# Fitting a nanobody to a basic surface of arsenate reductase

This site on a gammaproteobacterial arsenate reductase posed a problem of charge and shape. It was rich in arginine and lysine, whose long side chains end in positive groups that are costly to remove from water. Among them lay small polar residues, a few hydrophobic ones and an aspartate, all of which a binder had to accommodate.

Target sequence: MITLYGIPNCDTVKRARQRLDAGNIQYRFHDFRRDGLEPALAQHWLQQLGADTVLNRRGTSWRALPDADKTDLDTARASALIVAHPSIVKRPVFDRDGALRVGFAKGEEDAVLAWLKG

Starting nanobody: QVQLVESGGGLVQAGDSLRLSCAASGRTDDIDLMAWFRQAPGKEREFVAAITLFEGITYYADSVRGRFTISKDNAKNTVNLRMNSLKSEDTAIYYCAAVEDFFGLLVAIPKLYAYWGQGTQVTVSS

Predicted complex (target, then binder):
Amino acid sequence: MITLYGIPNCDTVKRARQRLDAGNIQYRFHDFRRDGLEPALAQHWLQQLGADTVLNRRGTSWRALPDADKTDLDTARASALIVAHPSIVKRPVFDRDGALRVGFAKGEEDAVLAWLKG
Amino acid sequence: QVQLVESGGGLVQAGDSLRLSCAASGRTDDIDLMAWFRQAPGKEREFVAAITLFEGITYYADSVRGRFTISKDNAKNTVNLRMNSLKSEDTAIYYCAAVEDFFGLLVAIPKLYAYWGQGTQVTVSS
Repeated sequence: MITLYGIPNCDTVKRARQRLDAGNIQYRFHDFRRDGLEPALAQHWLQQLGADTVLNRRGTSWRALPDADKTDLDTARASALIVAHPSIVKRPVFDRDGALRVGFAKGEEDAVLAWLKG
Repeated sequence: QVQLVESGGGLVQAGDSLRLSCAASGRTDDIDLMAWFRQAPGKEREFVAAITLFEGITYYADSVRGRFTISKDNAKNTVNLRMNSLKSEDTAIYYCAAVEDFFGLLVAIPKLYAYWGQGTQVTVSS
């Protein structure tokens, strides 16, 4: 089972879904804004991938946060921040039967699709 | 890590047209949105236009709507600003800006953009 986590209005997520649909890759879409993100899942991603991979510090949502909220983050504080502001998570996040992969950068698209099929 | 280089600025007369280009290079794979801002002497940097790089959704400041057109060329990693019916109040340094993970909010706030070019001067004489 493949789950694609993201925000449907995000340009990169739209591009990823178009490529998965065109490749006939079956997946469930989880909308961060509509459905939220469970605290245990956020903590799991932070533990498995690290904050530098999970958080998109170059994105608009991160840059919109007050500086005080972004200082001295540990896993618990980062998890709480993600639950409060799911849009700061780098997207899309792919979960393939518990294996995680983050992002759909233009130079990585074919590699991500191959990983999803295999 | 991302470099933005503007070109196409110059001196023109009121009523003329001008085309600006912004070329992106470096680690551009995650950029979702590119925008133009401008800054006249003694004024704050002001939003002009933006475009999303996959779907091509465009945004314009009210002061330029109907006169300026933003477009993209993904094969060349460039974004263009065609400026028609130029007025003396369009005189400014025009800056290209870019950001990742955009989803439709806050296009007009400069601090939210991660990458900036050096700017190109546009001067409109009356």

All structures and outcomes came from computation, with nothing measured at the bench. Numbering runs sequentially along each chain and follows no antibody scheme. Each mutant was made from, and compared with, the best design up to that point, called the parent.

## Contacts across the three loops

D30E+F54Y+Y115V ranked worse than the starting design. Originally, Asp30 in CDR1 formed a salt bridge with target Lys90, Phe54 in CDR2 lay against target Asp11, Lys14 and Arg15, and Tyr115 in CDR3 hydrogen-bonded to target Arg58. Valine cannot make tyrosine's side-chain hydrogen bond, but the mutant could not be placed reliably, so the cause remained open.

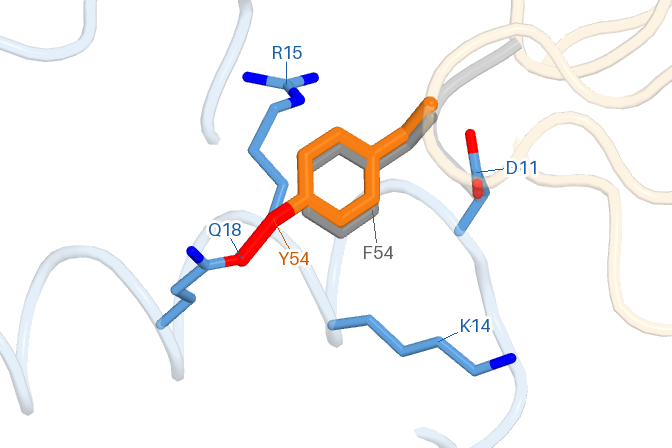
F54Y, with the old side chain in gray, the new one in orange, and target Asp11, Lys14, Arg15 and Gln18 in blue. Dashes in these pictures mark polar contacts in a single prediction; the discussion ignores those that don't recur across predictions.

D101Q ranked better and became the parent. In CDR3, Asp101 had hydrogen-bonded to target Asn56 and, through its backbone, to target Arg91. Gln101 gave up Asn56, kept the Arg91 contacts and added a hydrogen bond to that arginine's backbone. An amide can donate to a backbone carbonyl where a carboxylate cannot, which may explain the gain. Binder Glu100 also acquired a main-chain bond with target Arg58.

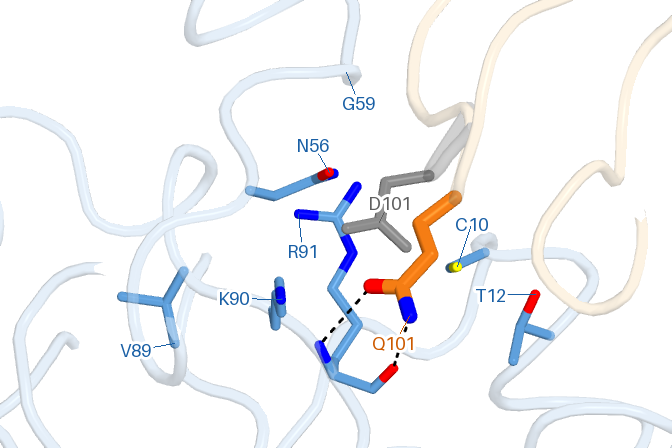
D101Q among target residues including Asn56, Lys90 and Arg91.

D30W+K111R left the ranking about the same and was not kept. Asp30, which now only grazed target Ala105, became a tryptophan spread over target Lys90, Val102, Gly103 and Ala105. In CDR3, Arg111 repeated the lysine's backbone bond to target Arg63. Small losses elsewhere, including a bond from binder Asp32 to the backbone of target Thr12, may have offset the new packing.

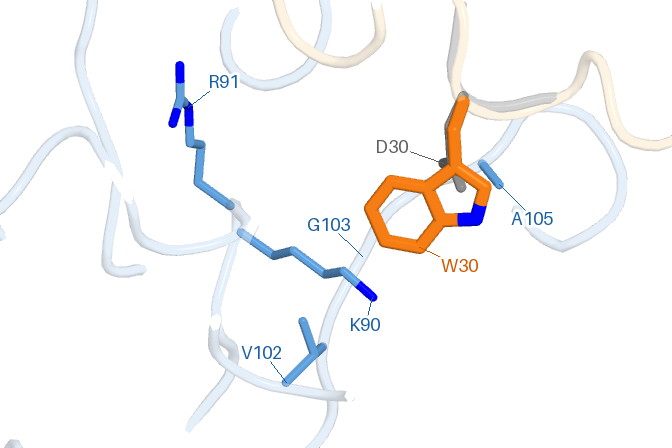
D30W beside target Lys90, Val102, Gly103 and Ala105.

D30W+E100D+F103D ranked better, and all three mutations were carried forward. Trp30 again covered target Lys90, Gly103 and Ala105. Asp100 retained backbone bonds to target Asn56 and Arg58 and added one to Gly59. In CDR3, Phe103 had rested on target Ile7, Asn9 and Arg33, whereas Asp103 formed a salt bridge with Arg33 and hydrogen bonds to target Thr60 and Ser61. A carboxylate plausibly suited this polar patch, although its contribution was not isolated.

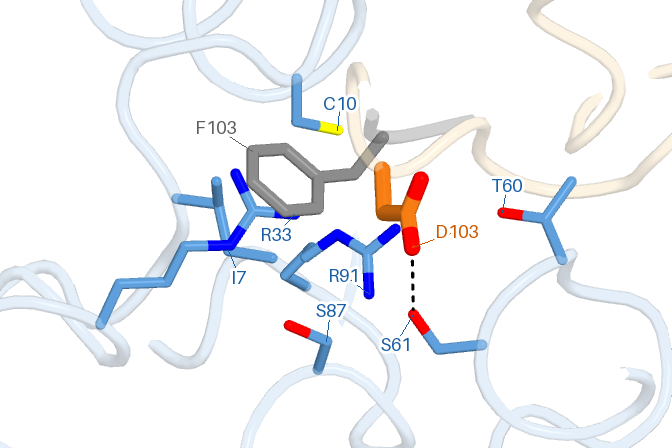
F103D with target Ile7, Arg33, Thr60, Ser61 and Ser87.

## CDR3 along target Arg58 and Arg63, and the neighboring loops

The next parent was L112V+Y113W, which ranked better. Val112 kept the leucine's packing against target Thr60, Arg63 and Ala64 and made a backbone bond to Arg63. Trp113 lost the tyrosine's backbone bond to that arginine and hardly reached it. With a few other CDR3 contacts also gone, the interface offered no clear explanation for the improvement.

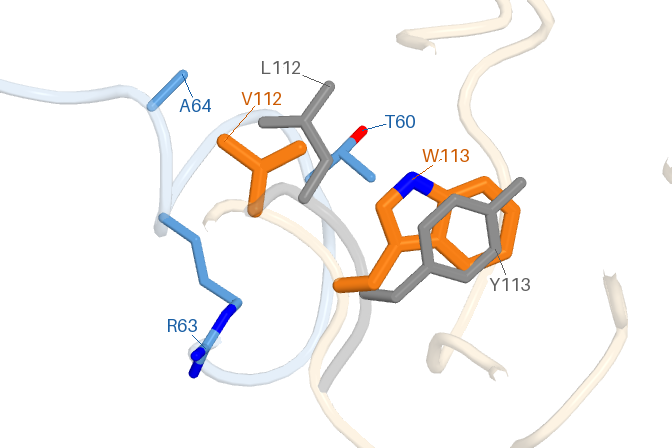
L112V+Y113W next to target Thr60, Arg63 and Ala64.

On its own, D100E ranked worse. Both acids made backbone bonds to target Asn56 and Arg58 and leaned on Arg58. Elsewhere, two hydrogen bonds appeared and binder Trp30 lost touch with target Val102. The contacts did not account for the drop, but since charge was unchanged, the shorter side chain probably fitted this position better.

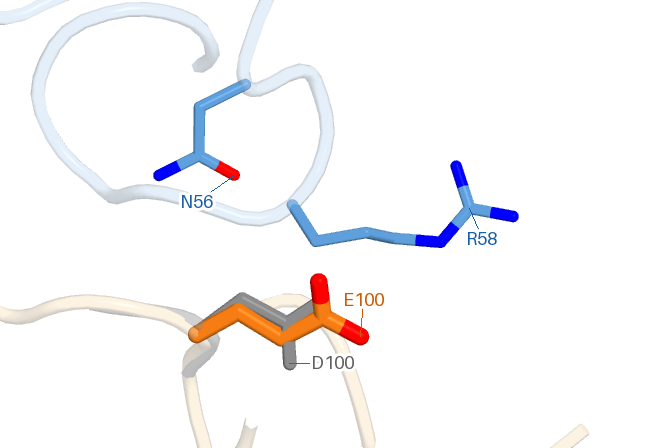
D100E beside target Asn56 and Arg58.

W30I+E55Q ranked far worse. In the parent, Trp30 covered target Lys90, Val102 and Gly103, while Glu55 in CDR2 formed a salt bridge with target Lys14 despite lying near target Asp11. No trustworthy complex emerged for the mutant. Losing the broad ring, the charge pair or both could have been responsible.

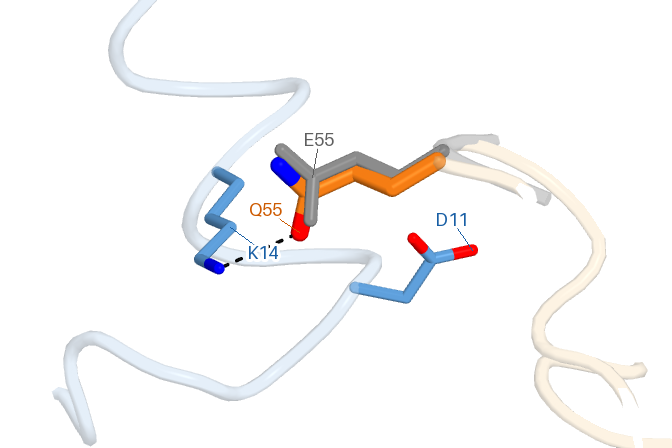
E55Q near target Asp11 and Lys14.

A114P made no appreciable difference, and the parent stayed. Like alanine, Pro114 in CDR3 sat against target Arg58 and Arg63. Binder Val99 gained contact with target Gly59, while binder Trp30 lost target Val102. The loop apparently accepted proline's restricted backbone without profiting from it.

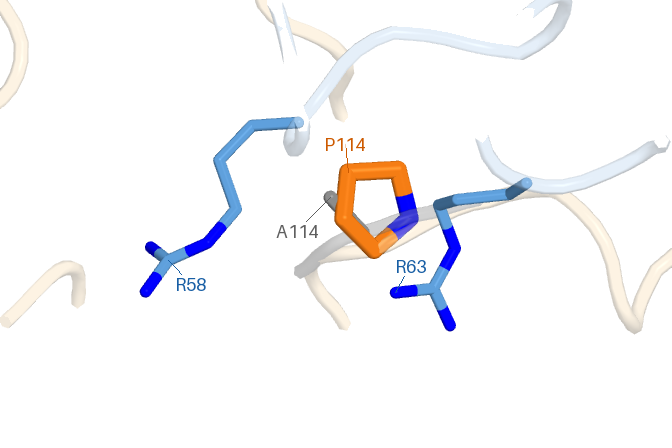
A114P with target Arg58 and Arg63.

## The aspartates of CDR1 and CDR3

D29F+E55Q+D100Q ranked far worse. The parent's Asp29 had touched target Ala105, Glu55 had paired with target Lys14, and Asp100 had lain along target Arg58. Removing three negative charges may have reduced attraction to this basic surface, but the mutant's placement was too uncertain to trace individual contacts.

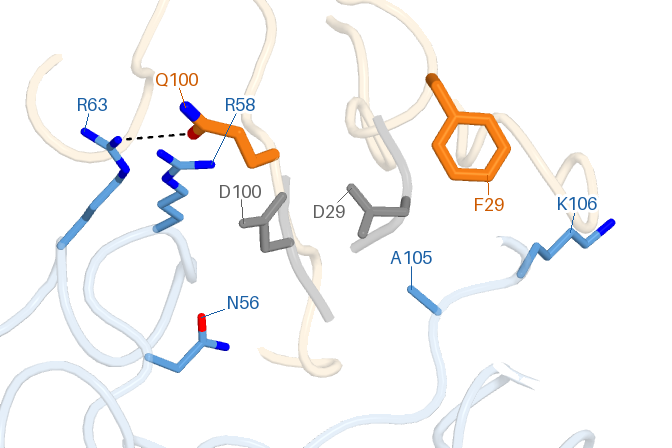
D100Q and D29F with target Asn56, Arg58, Arg63, Ala105 and Lys106.

D32Q+L53I+D100G also came out far worse and gave no dependable binding geometry. In the parent, Asp32 in CDR1 hydrogen-bonded to both the side chain and backbone of target Thr12. The backbone of Leu53 in CDR2 bonded to target Asp11, and that of Asp100 to target Asn56 and Arg58. Branched isoleucine and flexible glycine have different backbone preferences from the residues they replaced, so loop shape may have suffered along with charge.

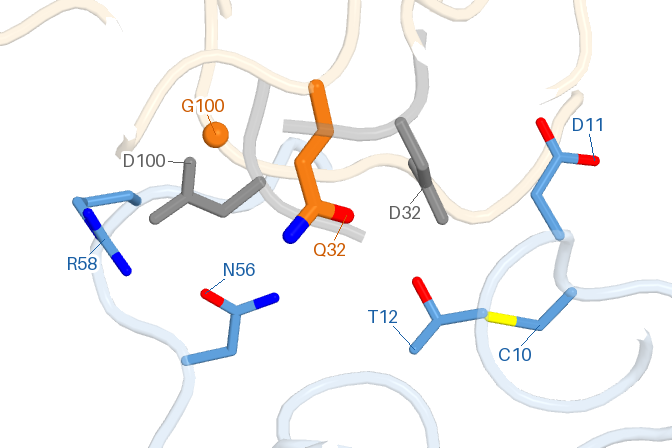
D32Q and D100G near target Asp11, Thr12, Asn56 and Arg58.

With D29G+D100N+F102L, the ranking was again far worse. Asp29 had rested on target Ala105 and Asp100 on target Arg58, while Phe102 in CDR3 only skimmed target Cys10, Asp11 and Arg91. The mutant could not be positioned with confidence. Asparagine preserves aspartate's size without its charge, which suggested an electrostatic cost, though the other two mutations confounded that reading.

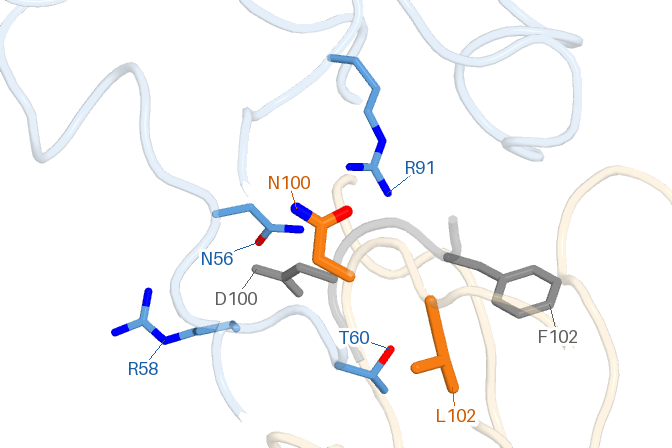
D100N and F102L overlaid on the parent's pose, with target Asn56, Arg58, Thr60 and Arg91.

## CDR3 against the target helix at Thr60 to Ala64

V107I+K111R+A114P ranked better and was adopted as the parent. Val107 had touched target Thr60, but Ile107 made no lasting target contact. Instead, binder Leu105 formed a backbone bond to Thr60 and binder Leu106 packed against it. Arg111 remained peripheral, Pro114 kept the alanine's contacts, and binder Asp103 lost its salt bridge with target Arg33. K111R and A114P had each appeared in neutral mutants, so a loop adjustment around Ile107 was plausible, but V107I was never tested alone.

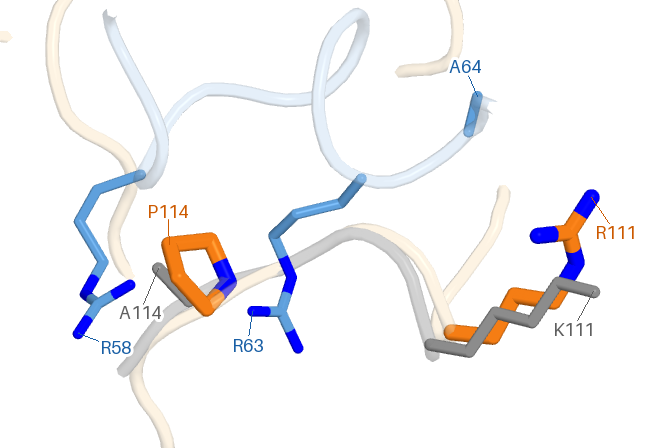
A114P and K111R beside target Arg58, Arg63 and Ala64.

R111Y ranked level with the parent and was dropped. Tyrosine, like arginine, merely brushed target Arg63 and Ala64. That a positive charge could be exchanged for an aromatic ring suggested that this side chain contributed little to the interface.

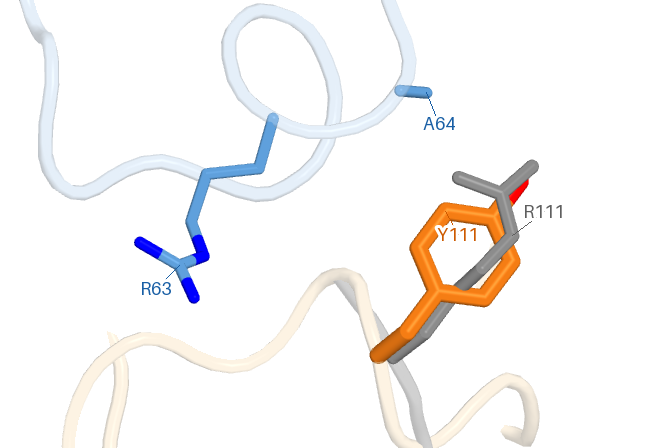
R111Y near target Arg63 and Ala64.

## The middle of CDR3 and the contacts on either side

W30D+Q101D+F102D ranked far worse. Asp30 lost the tryptophan's packing on target Lys90 and Gly103. Asp101 traded glutamine's hydrogen bonds with target Arg91 for a salt bridge, and also bonded to target Thr60 and Ser61. Asp102 brought a negative charge close to target Asp11, which phenylalanine had scarcely contacted. Binder Asp100 also lost its backbone bonds to target Asn56 and Arg58. The new polar contacts apparently could not repay the combined cost.

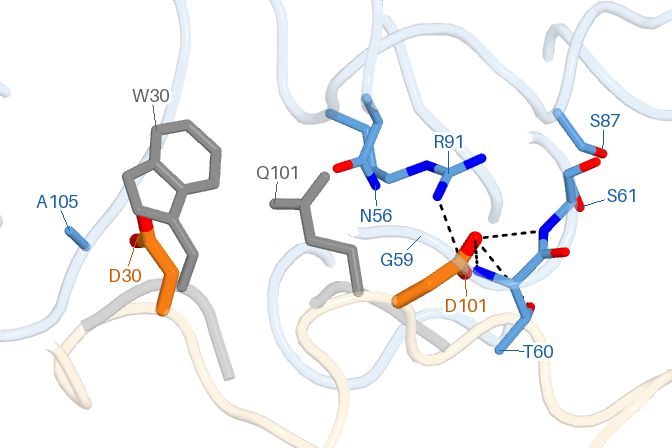
Q101D and W30D with target Asn56, Thr60, Ser61, Arg91 and Ala105.

The double mutant D100N+D103N ranked far worse. In the parent, Asp100 lay against target Arg58, while Asp103 hydrogen-bonded to target Ser61, touched Ser87 and bonded through its backbone to Arg33. No reliable arrangement was found for the mutant. Both mutations nearly preserved shape, so negative charge probably mattered at one or both positions, even though neither aspartate formed a salt bridge in this parent.

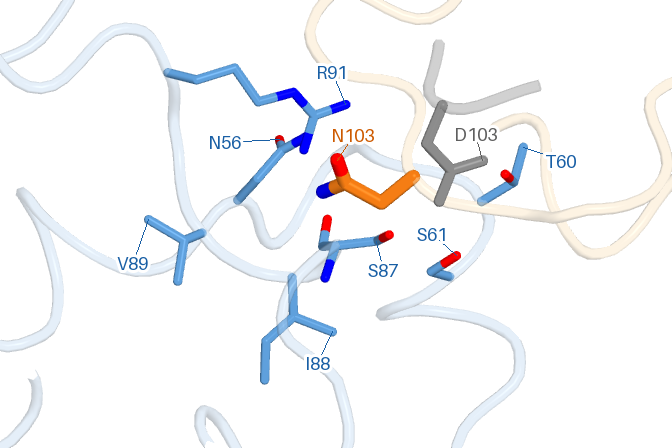
D103N overlaid on the parent's pose, near target Thr60, Ser61, Ser87 and Arg91.

V112E alone was enough to rank far worse. Val112 had nestled against target Thr60, Arg63 and Ala64, and the glutamate mutant yielded no credible complex. An acid might seem a natural partner for that arginine, but this spot had accommodated leucine and valine. It probably needed nonpolar packing and penalized a partly buried charge.

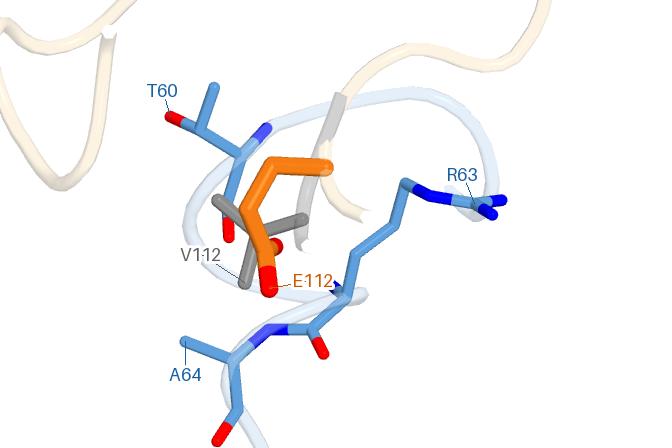
V112E beside target Thr60, Arg63 and Ala64.

T28V+D32E+D100E ranked far worse than the parent. Neither threonine nor valine at CDR1 position 28 engaged the target consistently, and Glu32 retained the bonds to target Thr12. Glu100, however, lost the backbone bond to target Asn56, and binder Gln101 and Leu105 lost theirs to target Arg91 and Thr60, respectively. The longer acids may have displaced the loops, in keeping with the earlier cost of D100E alone.

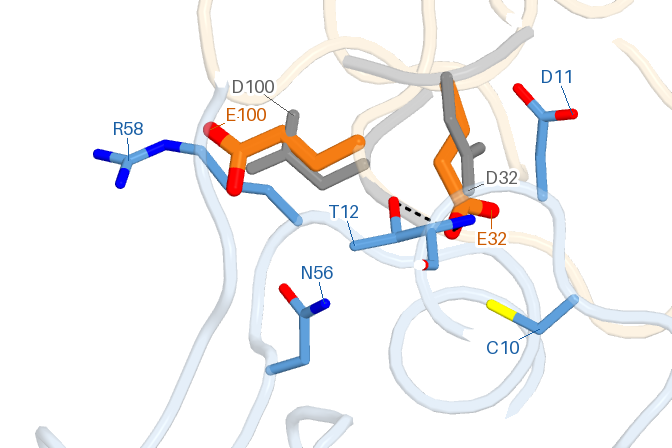
D32E and D100E with target Asp11, Thr12, Asn56 and Arg58.

By itself, D100G ranked far worse. Gly100 kept only a glancing contact with target Arg58 and lost the aspartate's backbone bonds to both Asn56 and Arg58. Some CDR1 and CDR2 packing disappeared too. Glycine still has the atoms to form those bonds, so the aspartate side chain probably helped hold the main chain in position.

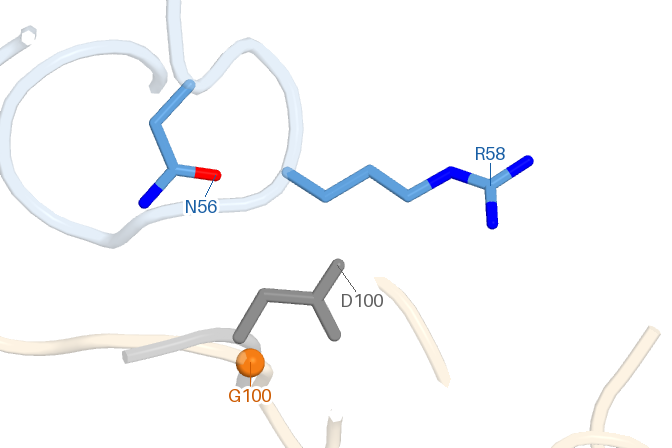
D100G next to target Asn56 and Arg58.

## The whole interface

The best design carried D30W+E100D+D101Q+F103D+V107I+K111R+L112V+Y113W+A114P. It ranked far better than the starting nanobody, and its interface was predicted with confidence.

Final sequence: QVQLVESGGGLVQAGDSLRLSCAASGRTDWIDLMAWFRQAPGKEREFVAAITLFEGITYYADSVRGRFTISKDNAKNTVNLRMNSLKSEDTAIYYCAAVDQFDGLLIAIPRVWPYWGQGTQVTVSS

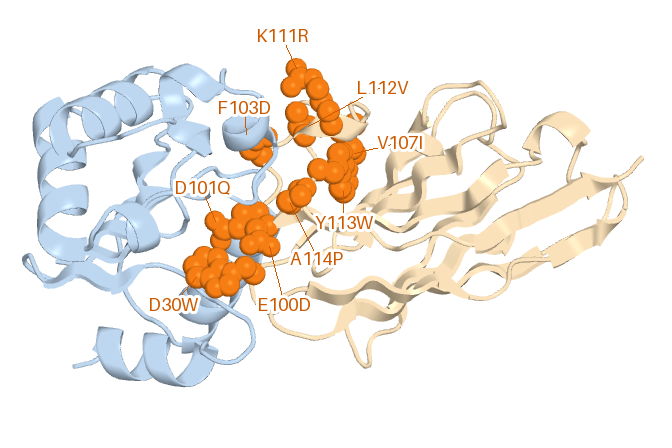
The final complex, with the target in pale blue, the binder in pale orange and side chains that differ from the start as orange spheres.

The predictions favored a CDR3 whose backbone bonded to target Asn56, Arg58 and Arg91. Single mutations gave the clearest guidance: aspartate over glutamate or glycine at binder position 100, glutamine over aspartate at 101, and nonpolar valine over glutamate at 112. Evidence from combined mutations supported a broad aromatic at 30, over target Lys90 and Gly103, and aspartate at 103, near target Arg33 and Ser61. Binder Asp32, Phe54 and Glu55 held the target helix around Asp11 to Gln18 and seemed worth retaining, although none was changed alone. Positions 111 and 114 tolerated the alternatives tried.

The predictions disfavored mutants that neutralized or lengthened the binder's interface aspartates, as well as those that put an acid into the nonpolar contact at 112 or beside target Asp11 at 102. On this basic surface, negative charge appeared to help only where it left packing and backbone hydrogen bonds intact.